# A nanobody against a phage XkdN-like protein

The surface this nanobody covers on the phage XkdN-like protein from Bacillota is mostly helical, with adjoining strands and loops. It mixes hydrophobic side chains with polar and charged ones.

Target sequence: MIEKLKLKVPIDINGETVNEIPYDFDVLTAKDKINVGKKFKAAGFTGSVQELDPDYHLFIFAEAVIKADKNITEQDVMRMSMKDTITASSLVRNYFFLDSEEFYRTITSEEESPK

Starting nanobody: DVQLVESGGGLVQAGGSLRVSCAASGRTSNTQNMGWFRQAPGKEREFVAAINLRSGSTYYADSVKGRFTISRDSAKNTVYLQMNSLKPEDTAVYYCAAGALTDPRYLGDEDFVQYWGQGTQVTVSS

Co-folded model of the target and the binder:
């Protein structure tokens, strides 16, 4: 199902200023996950558990945006503000990766909170 | 998407107590933090309290610490604000708020609020 992220800081896409961006998590496939993982590694991200990495979550979010609207590019998504990016990464984590995060946190016995 | 519905507002005498609630429905994976803001007439909306629905971690504005308690029923996607020792200065429209981040301190920044309720009036008479 296509959902909309309301942007606190508008961005320009295809010559128009937009204050929301569409995404669809339900159409992502295993192939998409693998391809995003390859792109993530090719961008120089190494040494982390991908499913727990908020930067990996942002790459997944960008794929979900492209699936919802083929006229939006990954580069468009990467122009989002820092706060909107943090929200987007959190949406991906909440939808796909919460169980993995809880399992890992339980083994390590401590959650690190931002302050 | 997500809808937030407040209830329980009303009129109360100074020194009294009131409990408000907020229920979330729809795609609740988008809501990890829930909480409350309030807006008095002629003033800017201000943060009151937040709670993480999974962990139960809380965060309070200094002006309400020790008087207000936020709690949750995560099975119902519902949060409650117990307001004790009410003052006329607590008179406001109380808005339910929800966001995607897990640390409830983020909900204190309106830029991390993704969903708002319609508000419920709380009036504290002197």
């Amino acid at each position: 199902m296509i959902e909309k992220l309301k942007l606190k800081v508008p961005i320009d896409i295809n010559g128009e200023t937009v204050n929301e961006i569409p995404y669809d998590f339900d159409v992502l496939t295993a192939k998409d996950k693998i391809n995003v993982g390859k792109k993530f590694k090719a961008a120089g991200f190494t040494g982390s558990v991908q499913e727990l990495d908020p930067d990996y979550h942002l790459f997944i979010f960008a794929e979900a945006v492209i699936k919802a609207d083929k006229n939006i590019t990954e580069q468009d998504v990467m122009r989002m503000s820092m706060k909107d990016t943090i929200t987007a990464s959190s949406l991906v984590r909440n939808y796909f990766f919460l169980d993995s995060e809880e399992f890992y946190r339980t083994i390590t016995s401590e959650e690190e909170s931002p302050k | 998407d997500v809808q937030l519905v407040e209830s329980g507002g009303g009129l109360v005498q100074a020194g009294g107590s009131l409990r408000v609630s907020c229920a979330a429905s729809g795609r609740t994976s988008n809501t990890q933090n829930m909480g409350w803001f309030r807006q008095a007439p002629g003033k800017e909306r201000e943060f009151v309290a937040a709670i993480n629905l999974r962990s139960g971690s809380t965060y309070y504005a200094d002006s309400v610490k020790g008087r207000f308690t936020i709690s949750r029923d995560s099975a119902k996607n519902t949060v409650y604000l117990q307001m004790n020792s009410l003052k006329p200065e607590d008179t406001a429209v109380y808005y339910c708020a929800a966001g995607a981040l897990t640390d409830p301190r983020y909900l204190g920044d309106e830029d991390f609020v993704q969903y708002w309720g319609q508000g419920t009036q709380v009036t504290v008479s002197s």

All structures here are computer models, and the effects on binding are predicted from them rather than measured. Numbering runs sequentially along each chain, not by an antibody scheme. Every replacement is in the nanobody, and target residues are labelled as such. Each variant is built on and compared with the baseline, the best design so far, which changes only where stated.

## A100N

A100, in CDR3, lies against target L91, and its backbone hydrogen-bonds to target N94. With asparagine here, the nanobody is predicted to bind much worse. No reliable binding arrangement emerges, perhaps because the site has little room beyond a methyl group.

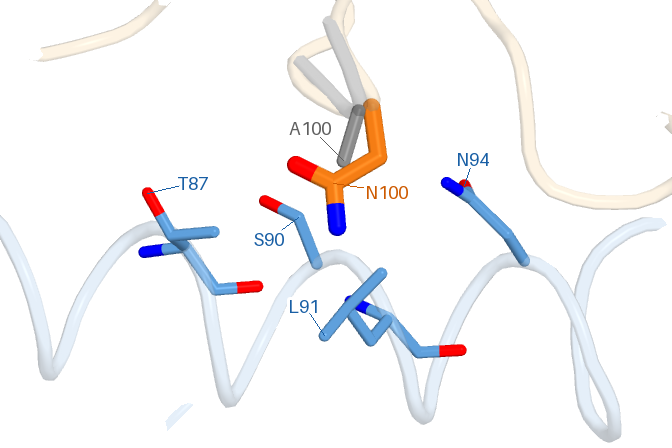
A100N overlaid on the baseline pose near target S90, L91 and N94, with the old side chain gray, the new one orange and target residues blue. Dashes in these pictures mark polar contacts in a single prediction; the text follows the consensus of the predictions, so the two can differ.

## D111E and Q114N

In CDR3, D111 forms a salt bridge with target K83, and Q114 rests on target T87. Lengthening the first and shortening the second is expected to hurt badly. The model cannot place the nanobody with confidence. Both replacements keep their functional groups, so reach may matter, though either could be responsible.

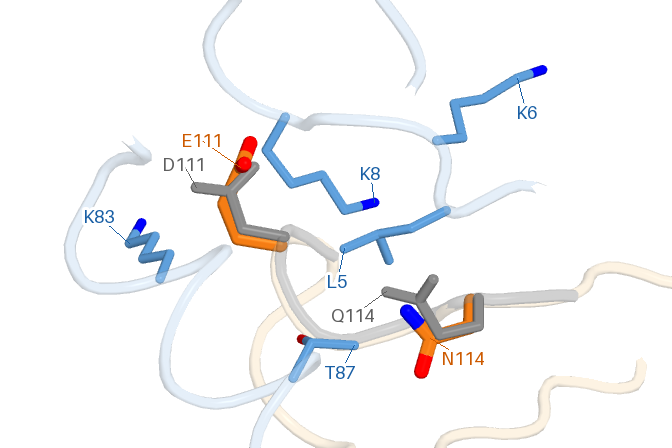
D111E and Q114N near target K8, K83 and T87.

## R27K and R54H

R27, in CDR1, pairs with target E3 and D26 and hydrogen-bonds to target Y95. R54, in CDR2, pairs with target E102. The variant is predicted to bind worse. K27 still lies against target E3 and Y95 but keeps only the D26 salt bridge, while H54 makes no consistent contact. Nanobody S29 also loses its backbone bond to target N94. These uncompensated polar losses may explain the decline.

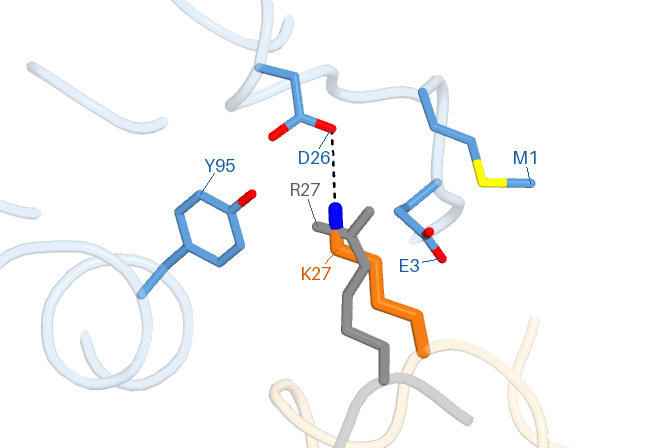
R27K beside target E3, D26 and Y95.

## S29A, T102S and F112Q

S29 bonds through its backbone to target N94, T102 grazes target R93, and F112 packs against target K83 and I86. Predicted binding is much worse, and the complex has no dependable model. Exchanging the hydrophobic ring for an amide is a plausible cause, but is not tested alone.

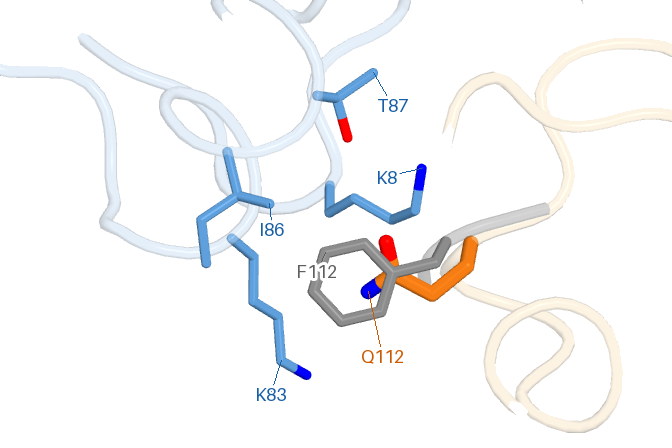
F112Q near target K83, I86 and T87.

## R54S

This replacement isolates the arginine paired with target E102. Serine is expected to hurt. It only brushes target R105, and probably lacks the length and charge to engage the acidic end of this surface.

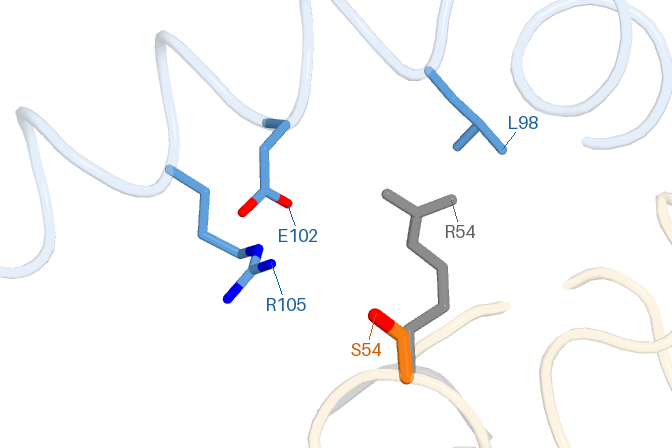
R54S near target L98, E102 and R105.

## L101P and T102E

In CDR3, L101 contacts target I86, while T102 skims target R93. The variant is predicted to bind better and becomes the baseline. P101 sits against target S90. Nanobody E102 forms salt bridges with target R93 and R105, despite lying near target E101. Nanobody Y106 gains contact with target I86, although the S29 backbone bond is lost. Charge pairing and a loop stiffened by proline could both contribute.

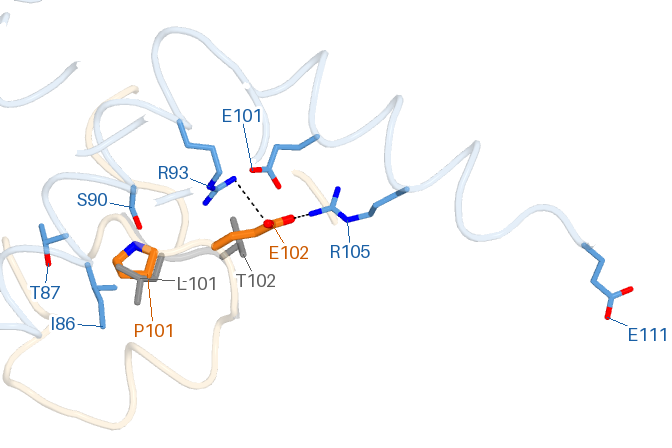
L101P and T102E near target I86, S90, R93 and R105.

## S29Y, E102D and F112W

S29 now lightly touches target N94 and Y95, nanobody E102 pairs with target R93 and R105, and F112 covers target K83 and I86. Together, these replacements are expected to hurt.

Y29 hydrogen-bonds to target E3, Y23 and N94 and spreads over nearby hydrophobic residues, while W112 keeps the old partners. However, D102 retains only target R93, nanobody N30 loses a hydrogen bond to target E3, and nanobody Y106 leaves target I86. The losses may outweigh the added contacts.

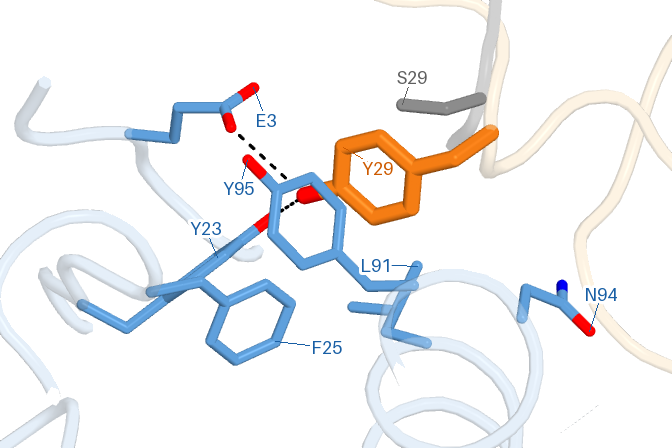
S29Y among target E3, Y23, F25, L91 and Y95.

## S29D, N30W and F112N

S29 has little contact with the target, N30 bonds to target E3 and touches L91, and F112 rests on target K83 and I86. This combination is predicted to bind much worse. Its position on the target is uncertain, leaving several suspects: an acid near target E3, bulk at position 30, and removal of the ring at 112.

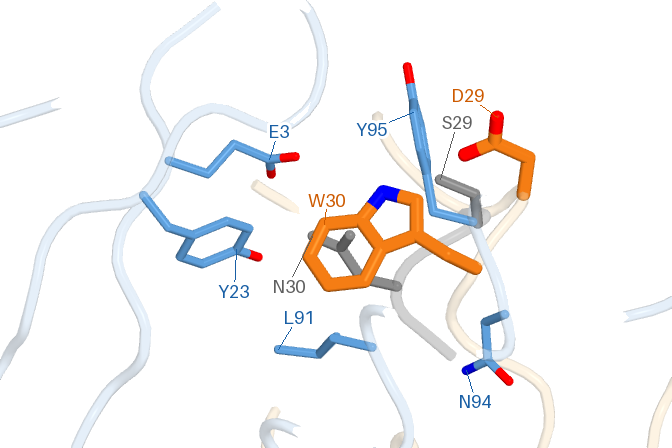
N30W and S29D overlaid on the baseline pose near target E3, L91, N94 and Y95.

## Q114L

Q114 lies against target T87. Leucine is expected to help, and it enters the baseline. It keeps that contact, while nanobody N30 gains a backbone hydrogen bond to target N94. A nonpolar side chain may suit the threonine's methyl group and nearby target leucines better than an amide does.

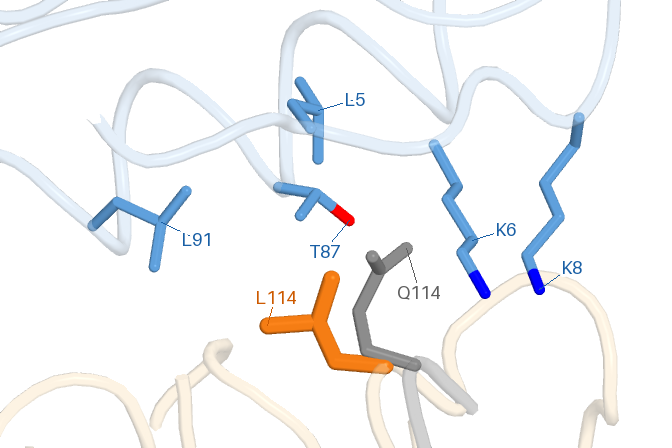
Q114L near target L5, T87 and L91.

## S29W, A100Y and E102W

S29 grazes target N94 and Y95, A100 fits against target S90 and L91, and nanobody E102 pairs with target R93 and R105. Aromatic rings at these positions are expected to hurt severely. No trustworthy complex results, possibly through crowding, lost charge pairing or both.

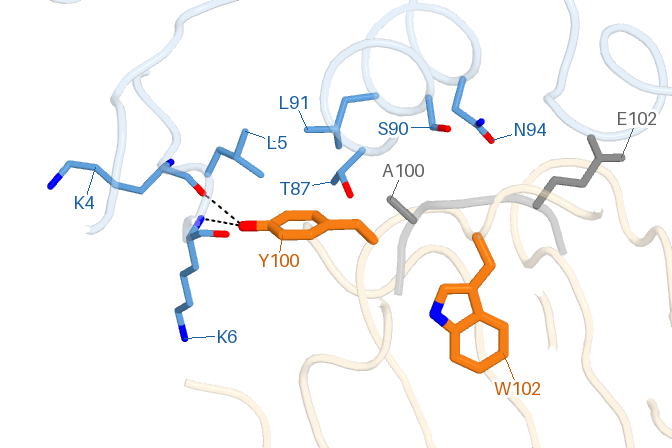
A100Y and E102W, with target T87, S90, L91 and N94.

## R27L, D109N and L114M

R27 pairs with target E3 and D26, D109 pairs with target K83, and L114 touches target T87. The nanobody is predicted to bind much worse with these replacements. M114 extends to target L91, but L27 and N109 lose stable contact, and nanobody D1 and N30 lose hydrogen bonds to target E3. Weakening separate parts of the interface at once is the likely cost.

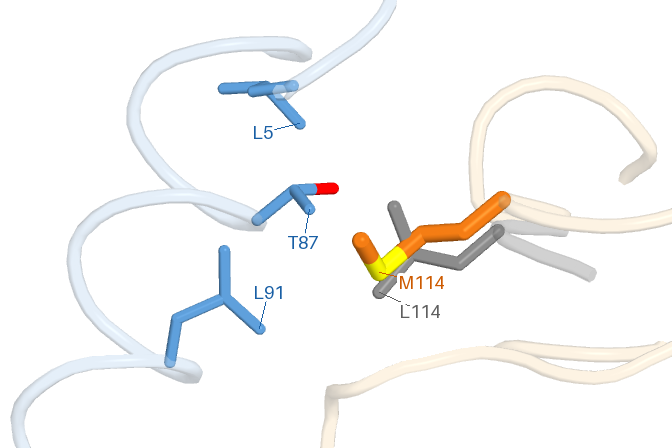
L114M near target L5, T87 and L91.

## D111Y

D111 both packs against and pairs with target K83. Tyrosine here is predicted to bind worse. It touches more of the target, including K8 and V9, and hydrogen-bonds to target S81 and D84, but the salt bridge is gone. Complementary charge appears more valuable here than broader contact.

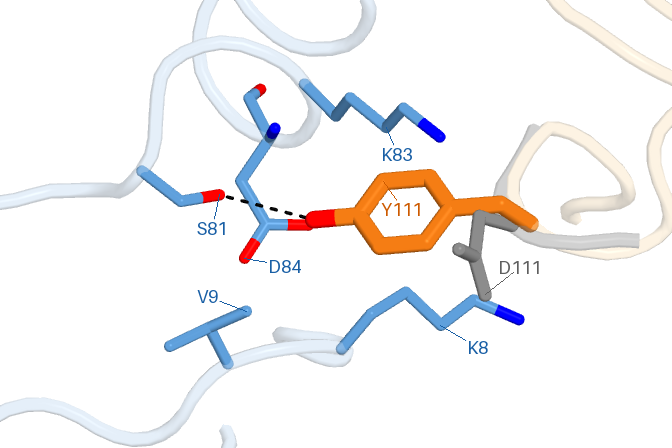
D111Y among target K8, V9, S81, K83 and D84.

## A100Y

A100 nestles against target S90 and L91, with its backbone bonded to target N94. On its own, tyrosine is expected to hurt greatly. As with asparagine, the model finds no convincing fit. Enlarging this side chain probably pushes the loop away from the helix.

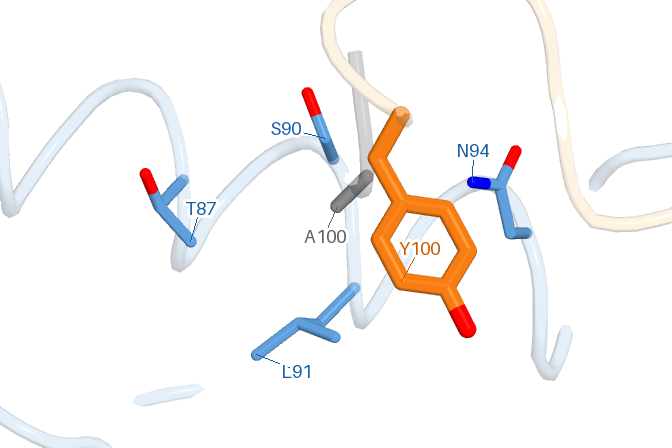
A100Y near target T87, S90, L91 and N94.

## R27Y, N30V and T31I

In CDR1, R27 pairs with target E3 and D26 and lies on Y95. N30 bonds to target E3 and N94 and touches L91, while T31 brushes target N94. The variant is predicted to bind better and is carried forward.

Y27 gives up the salt bridges but packs against target E3, Y23 and Y95. V30 loses the bond to target E3, keeps the backbone bond to N94, and contacts L91 and Y95. I31 remains peripheral. Nanobody S29 settles onto target Y95 and R54 gains a salt bridge with target D99, though A100 loses target L91. Better hydrophobic packing around target Y95 is a likely explanation, but no replacement can be credited individually.

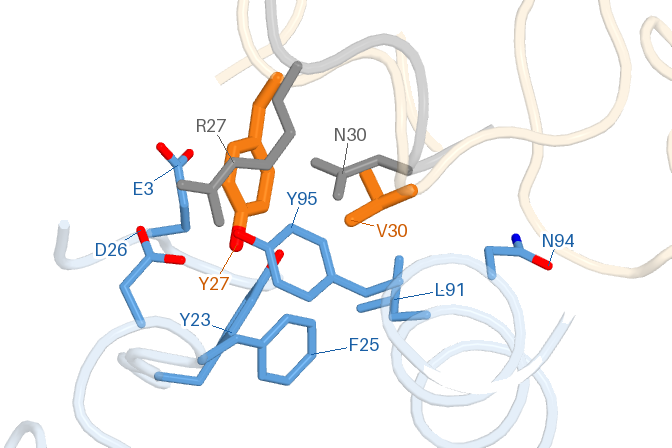
R27Y and N30V near target E3, Y23, L91 and Y95.

## E102G

Nanobody E102 lies along target R93 and pairs with it. Glycine makes predicted binding much worse, and the docking becomes unreliable. The starting threonine managed without a salt bridge, so added loop flexibility may compound the loss of charge.

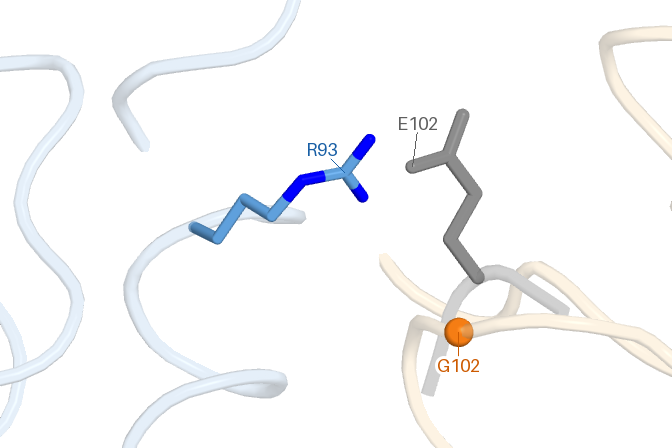
E102G overlaid on the baseline pose beside target R93.

## Y27M, I31Y and Y106S

Y27 packs against target E3, Y23 and Y95. I31 and Y106 only graze target N94 and I86, respectively. These replacements are expected to hurt considerably. M27 misses target Y23, Y31 stays marginal, and S106 has no lasting contact. Nanobody S29 and P101 also lose their packing on target Y95 and S90. The original tyrosines may help position their loops.

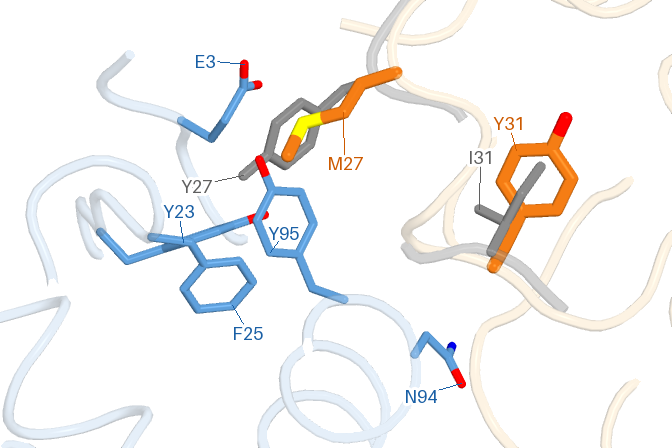
Y27M and I31Y near target E3, Y23, N94 and Y95.

## R54H and L114V

R54 touches target L98 and pairs with D99 and E102, while L114 rests on target T87. Predicted binding is about the same, so the baseline stands. H54 and V114 only skim target L98 and T87, respectively. Nanobody A100 regains target L91 as S29 leaves target Y95. The contacts do not explain why losing the salt bridges costs so little here.

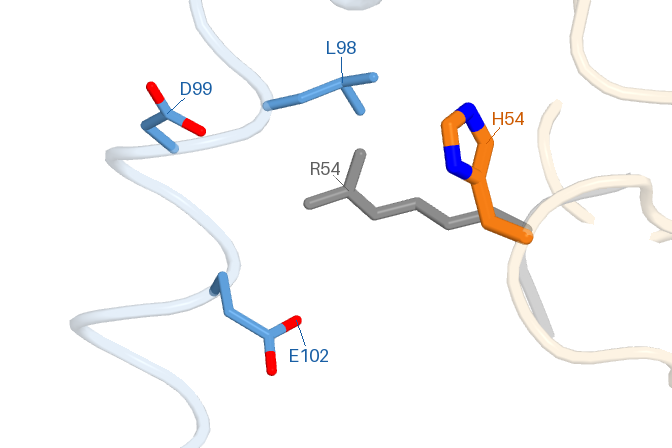
R54H near target L98, D99 and E102.

## A100Y and P101I

A100 contacts target S90 and bonds to N94, and P101 lies against target I86 and S90. This pair is predicted to bind much worse, with no well-defined complex. Tyrosine alone had a similar effect, so crowding at 100 could suffice, and the role of isoleucine is unknown.

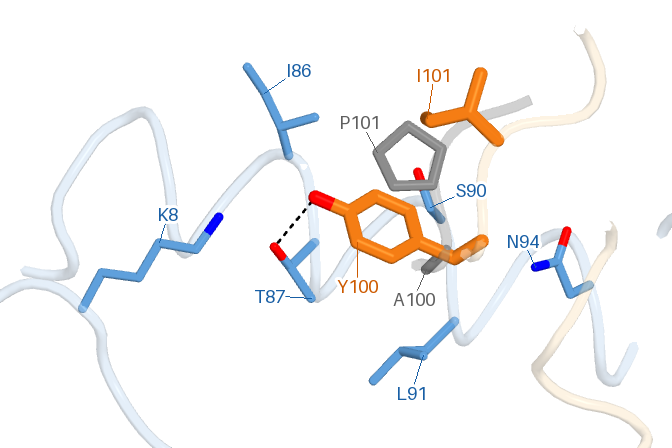
A100Y and P101I near target I86, S90, L91 and N94.

## What the target wants from a binder

The best design carries R27Y, N30V, T31I, L101P, T102E and Q114L. It has a confidently modelled interface and is predicted to bind much better than the starting nanobody.

Final nanobody: DVQLVESGGGLVQAGGSLRVSCAASGYTSVIQNMGWFRQAPGKEREFVAAINLRSGSTYYADSVKGRFTISRDSAKNTVYLQMNSLKPEDTAVYYCAAGAPEDPRYLGDEDFVLYWGQGTQVTVSS

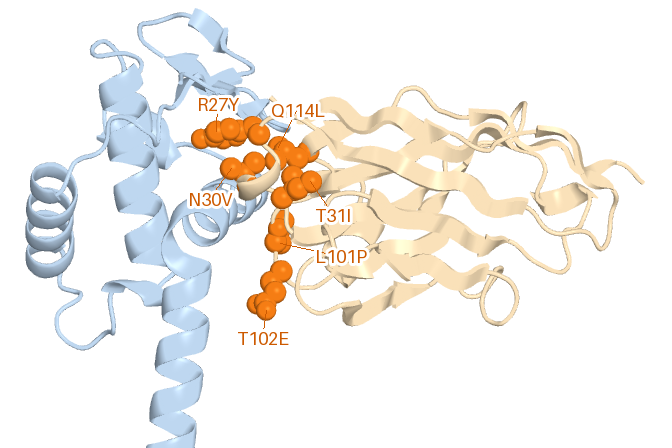
The final complex, with the target pale blue, the nanobody pale orange and side chains that differ from the start shown as orange spheres.

The predictions favor hydrophobic packing flanked by complementary charges. In CDR1, they favor an aromatic Y27 against target Y23 and Y95, together with a compact V30 against target L91 and Y95. In CDR3, they favor a small A100 and a rigid P101 beside target S90, and a nonpolar L114 on target T87. The backbones of nanobody residues 30 and 100 bond to target N94. F112 covers target K83 and I86, and every variant replacing it fares worse in prediction, though always alongside other changes.

The favored charges are nanobody E102 facing target R93, and nanobody D109 and D111 facing target K83. Nanobody R54 complements target D99 and E102, but the evidence that it is needed is mixed.

The predictions argue most clearly against a larger side chain at nanobody position 100, glycine at 102, and trading the charge at 111 for a wider contact area.